# Shaping a minibinder for chorismate mutase

The target is chorismate mutase from Chloroflexota, possibly one domain of it.

Target sequence: MKPPAHSDPALALDALRTRIDEIDRRLVDLLNERARASLEIGLLKAEDRGKVYVPEREVMVYSNILSANRGPLPDNSLKNIYDHIIAESRALQHARKPGDR

Starting binder: SRSLKNLTPAEKEQLMREFAAKLKLQKIFEEEIATGKGGPDTEERLEIAKEMYEAPKEKVEKEVGKKEADEAIREAEEEAAQ

Computed backbone of the complex, before any changes:
Amino acid sequence: MKPPAHSDPALALDALRTRIDEIDRRLVDLLNERARASLEIGLLKAEDRGKVYVPEREVMVYSNILSANRGPLPDNSLKNIYDHIIAESRALQHARKPGDR
Amino acid sequence: SRSLKNLTPAEKEQLMREFAAKLKLQKIFEEEIATGKGGPDTEERLEIAKEMYEAPKEKVEKEVGKKEADEAIREAEEEAAQ
Repeated sequence: MKPPAHSDPALALDALRTRIDEIDRRLVDLLNERARASLEIGLLKAEDRGKVYVPEREVMVYSNILSANRGPLPDNSLKNIYDHIIAESRALQHARKPGDR
Repeated sequence: SRSLKNLTPAEKEQLMREFAAKLKLQKIFEEEIATGKGGPDTEERLEIAKEMYEAPKEKVEKEVGKKEADEAIREAEEEAAQ
């Protein structure tokens, strides 16, 4: 029997921080997986010449994440996070195009 | 005759959650505009969200009835107000 640090808040805090650190590694992996998919989409659009896309897709992404959200993160907080995720994906795609500034 | 009339309770709940998400998103964009937090794209995003909401709303009303669609809208508005 190994009860958690029932009498020592510092040990309980350390355990929660370790758990957050592990979650953060998974988040980084997922964000980079998402970024790779976004770059592949950008390459396909470059081959398709001049197809500029997609305020509708971005609104769909926001709708999808709100539909999936079961908390405790509030909807507007999740949306704010995705504002940054989408902005960084655009910046990454832009930086990879030949001749762009 | 329409596939939406044959939905299971779980499928109806998922449809209503997706419905509610679009309404919540409109409300978020409206609040960003009203408080000055929005950027130049926010008004365009709001208009797109409205269009994405209205087409499914019409389909749901035709398939399951206006009463059920209005109940889902009220529930989504209550959640967004919290």

All structures and outcomes here come from a predictive model, not from measurement, and real binding may differ.

## Contacts with target Lys79 and Val59

Q: Binder Phe29, in helix 1, rests against target Lys79. What does Phe29→Leu do?

A: The mutant ranks about level with the parent sequence, the best design so far, and is not kept. Leucine only grazes Lys79, so the ring's contact seems dispensable.

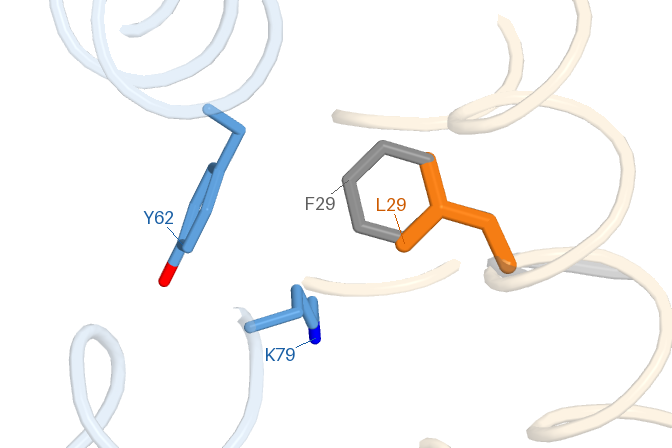
Phe29→Leu near target Tyr62 and Lys79, with the old side chain gray, the new one orange and target residues blue. In every panel, a dashed line is a polar contact in that particular model; the text follows the consensus of the predictions, so the two can differ.

Q: Binder Arg45, in helix 2, pairs with target Glu58 and touches Val59, but lies near the similarly charged Arg90. What about Arg45→Leu?

A: The modelled interaction gets stronger, and the change is kept. Leucine sits against target Pro55, Glu58 and Val59. Nonpolar contact and relief from repulsion probably outweigh the lost salt bridges, including binder Asp41's to Arg90.

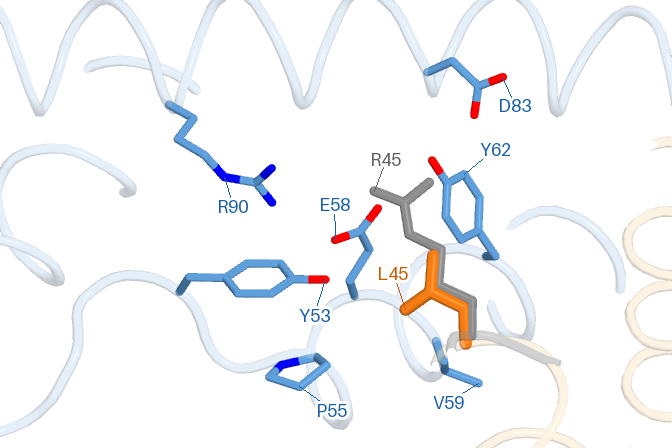
Arg45→Leu among target Pro55, Glu58, Val59 and Arg90.

## Helix 1 and its partners across the interface

Q: Binder Ala21 lies against target Leu66 and Ser67, while Thr8, in a loop, has no stable contact. How does Thr8→Ser with Ala21→Gly fare?

A: It ranks lower and is dropped. Glycine merely brushes target Ser63, Leu66 and Ser67, although binder Arg17 gains a backbone hydrogen bond to Ser67. Lost packing may matter, but neither change is tested alone.

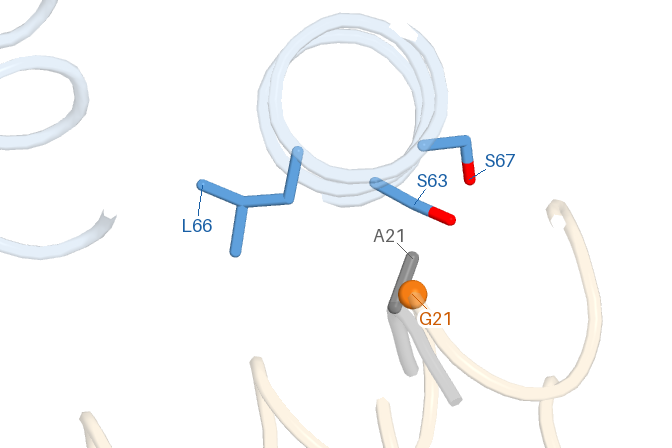
Ala21→Gly beside target Ser63, Leu66 and Ser67.

Q: Binder Ile48, in helix 2, covers target Pro55, Glu56 and Val59. What if Ile48→Val joins Ala21→Leu, opposite target Leu66 and Ser67?

A: This mutant is expected to be a much weaker binder, and the model cannot place it reliably. Leucine may crowd the target helix, or the shorter valine may leave a gap.

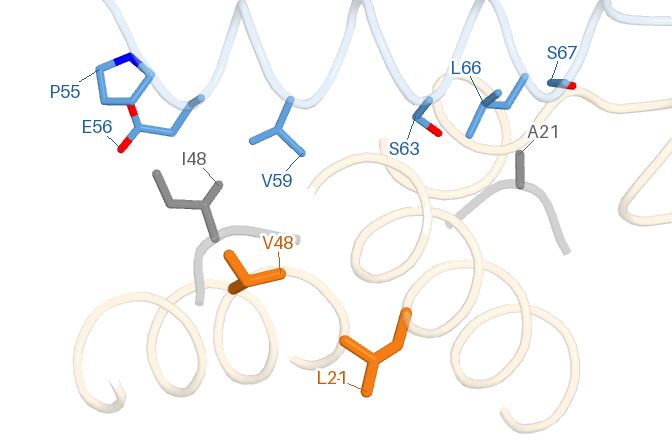
Ala21→Leu and Ile48→Val laid onto the parent's pose, with target Pro55, Val59, Leu66 and Ser67.

Q: Binder Glu32 forms a salt bridge with target Lys79, close to Asp83, and Glu44 touches target Pro55. What follows from Glu32→Met and Glu44→Asp?

A: The mutant ranks far lower, with no trustworthy binding position. Methionine cannot form the salt bridge, a plausible cause, though the shorter Asp44 could contribute.

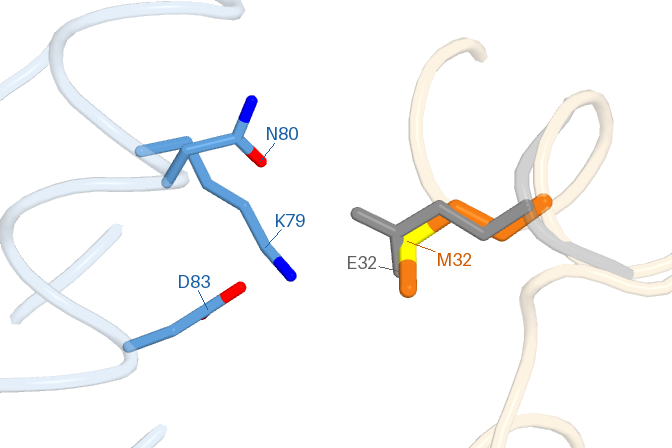
Glu32→Met near target Lys79, Asn80 and Asp83.

Q: Beside Ala21 and its contact with target Leu66 and Ser67, binder Lys22 skims Ser63. What do Ala21→Asp and Lys22→His bring?

A: The modelled interaction gets much weaker, and the arrangement of the complex becomes uncertain. Burying a charge against Leu66 would be costly, but histidine's share is unknown.

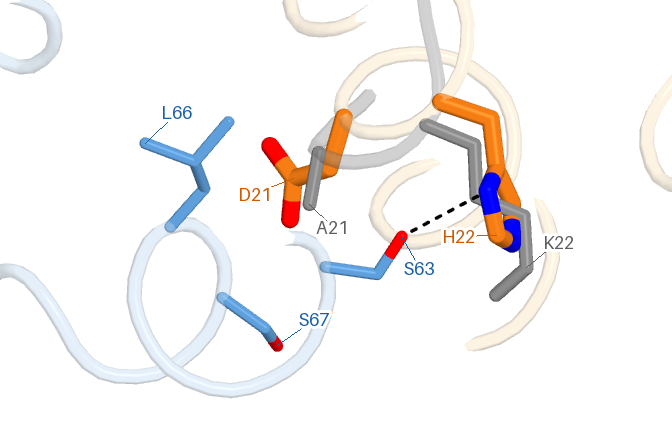
Ala21→Asp and Lys22→His facing target Ser63, Leu66 and Ser67.

Q: Binder Glu13 has no stable contact, Ala21 meets target Leu66 and Ser67, and Met52 lies on Val59 and Met60. How do Glu13→Asp, Ala21→Gly and Met52→Gln fare together?

A: The mutant is expected to be a stronger binder and becomes the parent sequence. Gln52 hydrogen-bonds to the backbone of target Glu56 and still touches Val59. Asp13 just reaches target Arg70, Gly21 makes only light contact, and binder Lys24, Leu25 and Ile28 gain packing. The hydrogen bond may help, but credit cannot be assigned: Gly21 also appeared in a mutant that ranked lower.

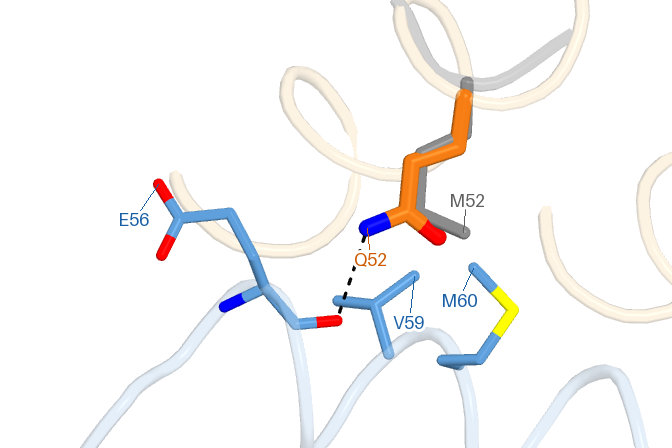
Met52→Gln with target Glu56, Val59 and Met60.

Q: Binder Lys22 now grazes target Met60 and Ser63, and Glu32 still pairs with Lys79. What happens with Lys22→Gln and Glu32→Arg?

A: The ranking falls steeply, and no dependable pose emerges. Arginine might suit target Asp83, but it replaces attraction to Lys79 with repulsion, which may explain this pair's result.

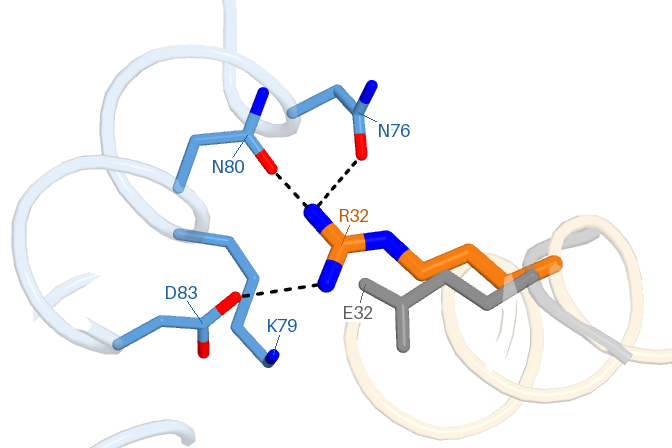
Glu32→Arg near target Asn76, Lys79, Asn80 and Asp83.

Q: What does Lys22→Leu do alone, given the lysine's faint contact with target Met60 and Ser63?

A: The modelled interaction gets weaker, so lysine stays. Leucine packs against Ser63, with a backbone hydrogen bond to it, while binder Leu25 loses its contact there. The new contacts may come at a neighbour's expense.

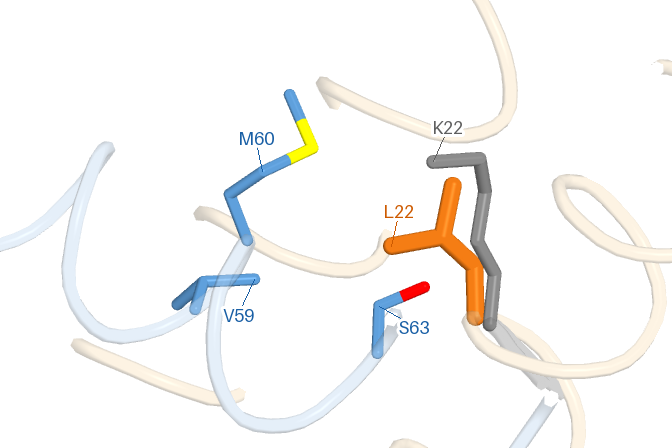
Lys22→Leu beside target Val59, Met60 and Ser63.

## Positions outside the contact surface

Q: Binder Lys67 and Ala80, in helix 3, make no lasting contact with the target. What comes of Lys67→Glu and Ala80→Val?

A: The mutant ranks higher, and both changes are carried forward. Neither new residue engages the target, so contacts do not explain the gain.

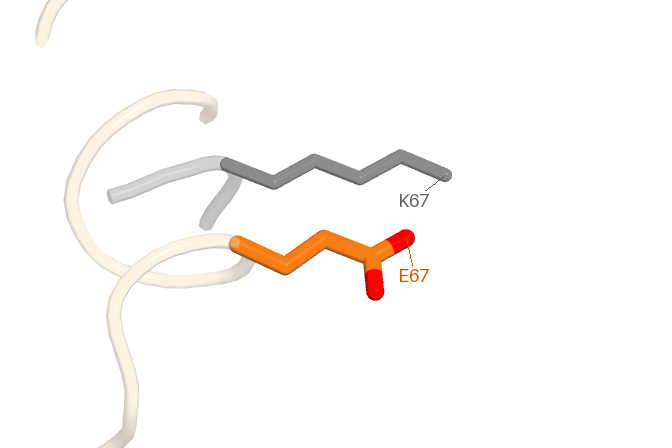
Lys67→Glu, with no target residue close enough to draw.

Q: Binder Gly38, in a loop, and Pro56, in helix 2, also lack steady target contacts. What about Gly38→Ala with Pro56→Lys?

A: A stronger binder is expected, and this becomes the parent sequence. Again no direct contact appears. Replacing a flexible glycine and a helix-disrupting proline might steady the binder's fold.

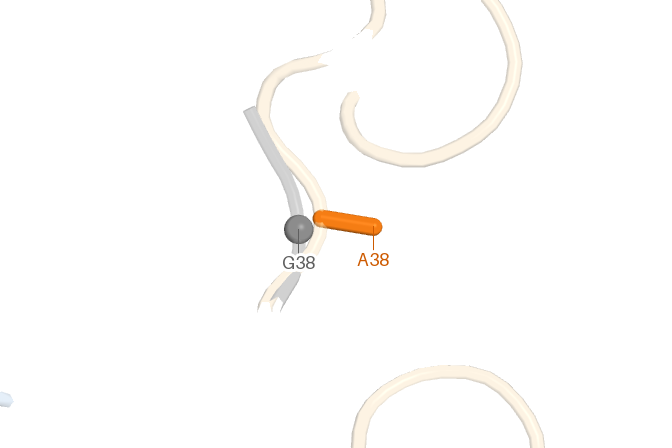
Gly38→Ala, with no target residue within drawing range.

## The face opposite target Lys79

Q: Binder Phe29 leans on target Lys79, and Glu32 pairs with its charge. How does Phe29→Tyr with Glu32→Arg compare?

A: It ranks far lower and cannot be positioned with confidence. Every mutant replacing Glu32 has fallen sharply, which points to the salt bridge, although each carried another change.

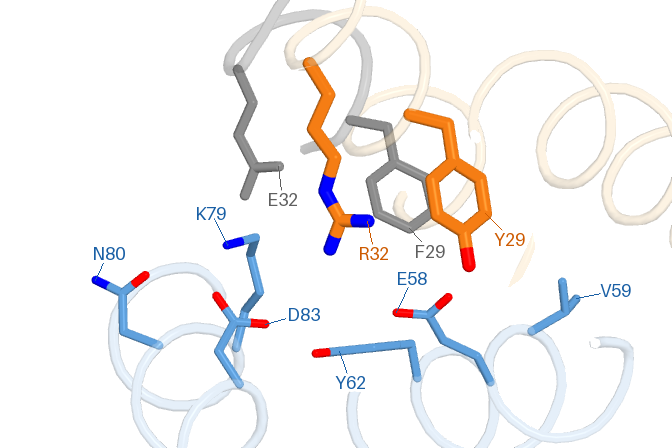
Phe29→Tyr and Glu32→Arg near target Tyr62, Lys79 and Asp83.

Q: Binder Glu18 brushes target Ser67. What if Glu18→Ala accompanies Phe29→Glu, at the contact with target Lys79?

A: The mutant is expected to be a weaker binder and is set aside. Ala18 still brushes Ser67, while Glu29 hardly reaches Lys79 and forms no salt bridge. Leucine was tolerated with equally little contact, so the added charge or the loss of Glu18 may be responsible.

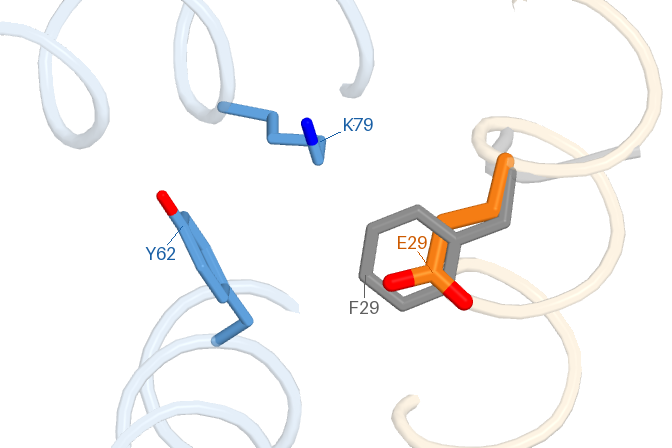
Phe29→Glu near target Tyr62 and Lys79.

## Along the target helix from Glu56 to Ser67

Q: Binder Gly21 lightly touches target Ser63, Leu66 and Ser67, Lys22 skims Met60 and Ser63, and Ala49 grazes Val59. What do Gly21→Met, Lys22→Leu and Ala49→Leu do?

A: The modelled interaction gets much weaker. Met21 packs against Ser63 and Leu66, Leu49 meets Val59, and Leu22 scarcely touches Ser63. However, binder Arg17 loses contact with target Arg70, and the salt bridge that Asp13 makes to Arg70 in the parent disappears. The added bulk may lever helix 1 away.

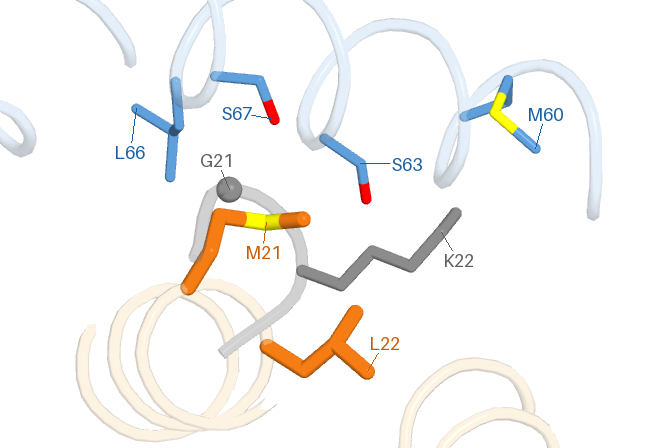
Gly21→Met and Lys22→Leu with target Met60, Ser63, Leu66 and Ser67.

Q: With the same light contacts to start from, Gly21 by target Leu66 and Ala49 by Val59, what about Gly21→Leu and Ala49→Phe?

A: This mutant ranks far lower, leaving no credible pose. Every residue larger than alanine tried at binder position 21 has accompanied a steep fall, suggesting little room, though Phe49 may also clash.

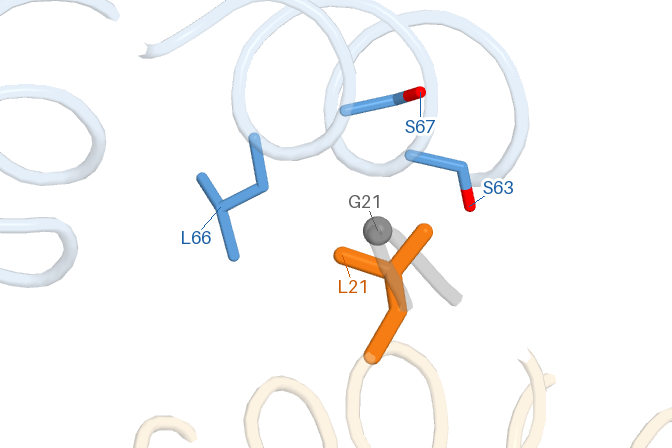
Gly21→Leu facing target Ser63, Leu66 and Ser67.

Q: Binder Gln52 hydrogen-bonds to target Glu56's backbone and touches Val59, while Glu61 has no stable contact. How do Gln52→Arg and Glu61→Ser fare?

A: The mutant ranks lower and is not kept. Arginine lies on target Val59 and Met60, as methionine did, without pairing with Glu56. The missing hydrogen bond is a likely cause, though Ser61 may contribute.

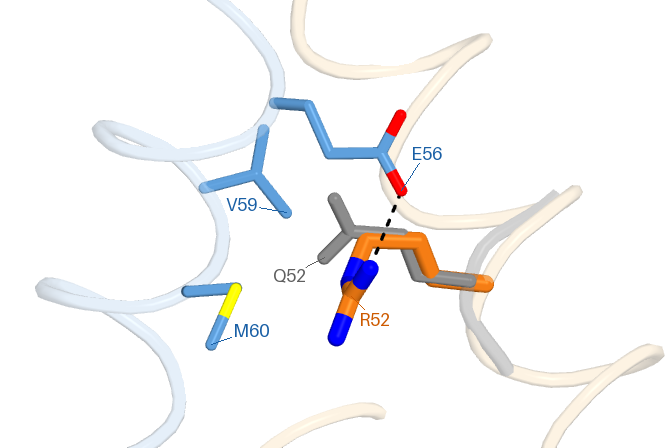
Gln52→Arg with target Glu56, Val59 and Met60.

## What the target asks of a binder

The best design carries Glu13→Asp, Ala21→Gly, Gly38→Ala, Arg45→Leu, Met52→Gln, Pro56→Lys, Lys67→Glu and Ala80→Val. It has a confidently modelled interface and is expected to be a much stronger binder than the starting design.

Final binder: SRSLKNLTPAEKDQLMREFAGKLKLQKIFEEEIATGKAGPDTEELLEIAKEQYEAKKEKVEKEVGKEEADEAIREAEEEVAQ

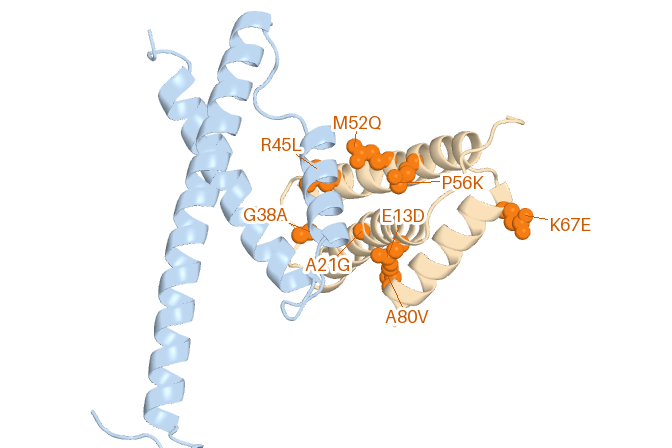
The whole final complex, with the target pale blue, the binder pale orange and side chains that differ from the start as orange spheres.

The predictions favor a nonpolar centre. Binder Leu25 and Ile28 cover the target surface around Tyr62, Leu66 and Lys79, while Leu45 and Ile48 cover Pro55 and Val59. Position 29 accepts phenylalanine or leucine.

Around that centre, they favor matched polar partners: binder Asp13 for target Arg70, Lys24 for Asp75, Glu32 for Lys79 and Gln52 for the Glu56 backbone, with Arg17 making a backbone hydrogen bond to Ser67.

They disfavor arginine at binder position 45 and leucine at 22. On the less direct evidence of combined changes, they also argue against anything larger than alanine at 21, bulk at 49 and loss of the acid at 32.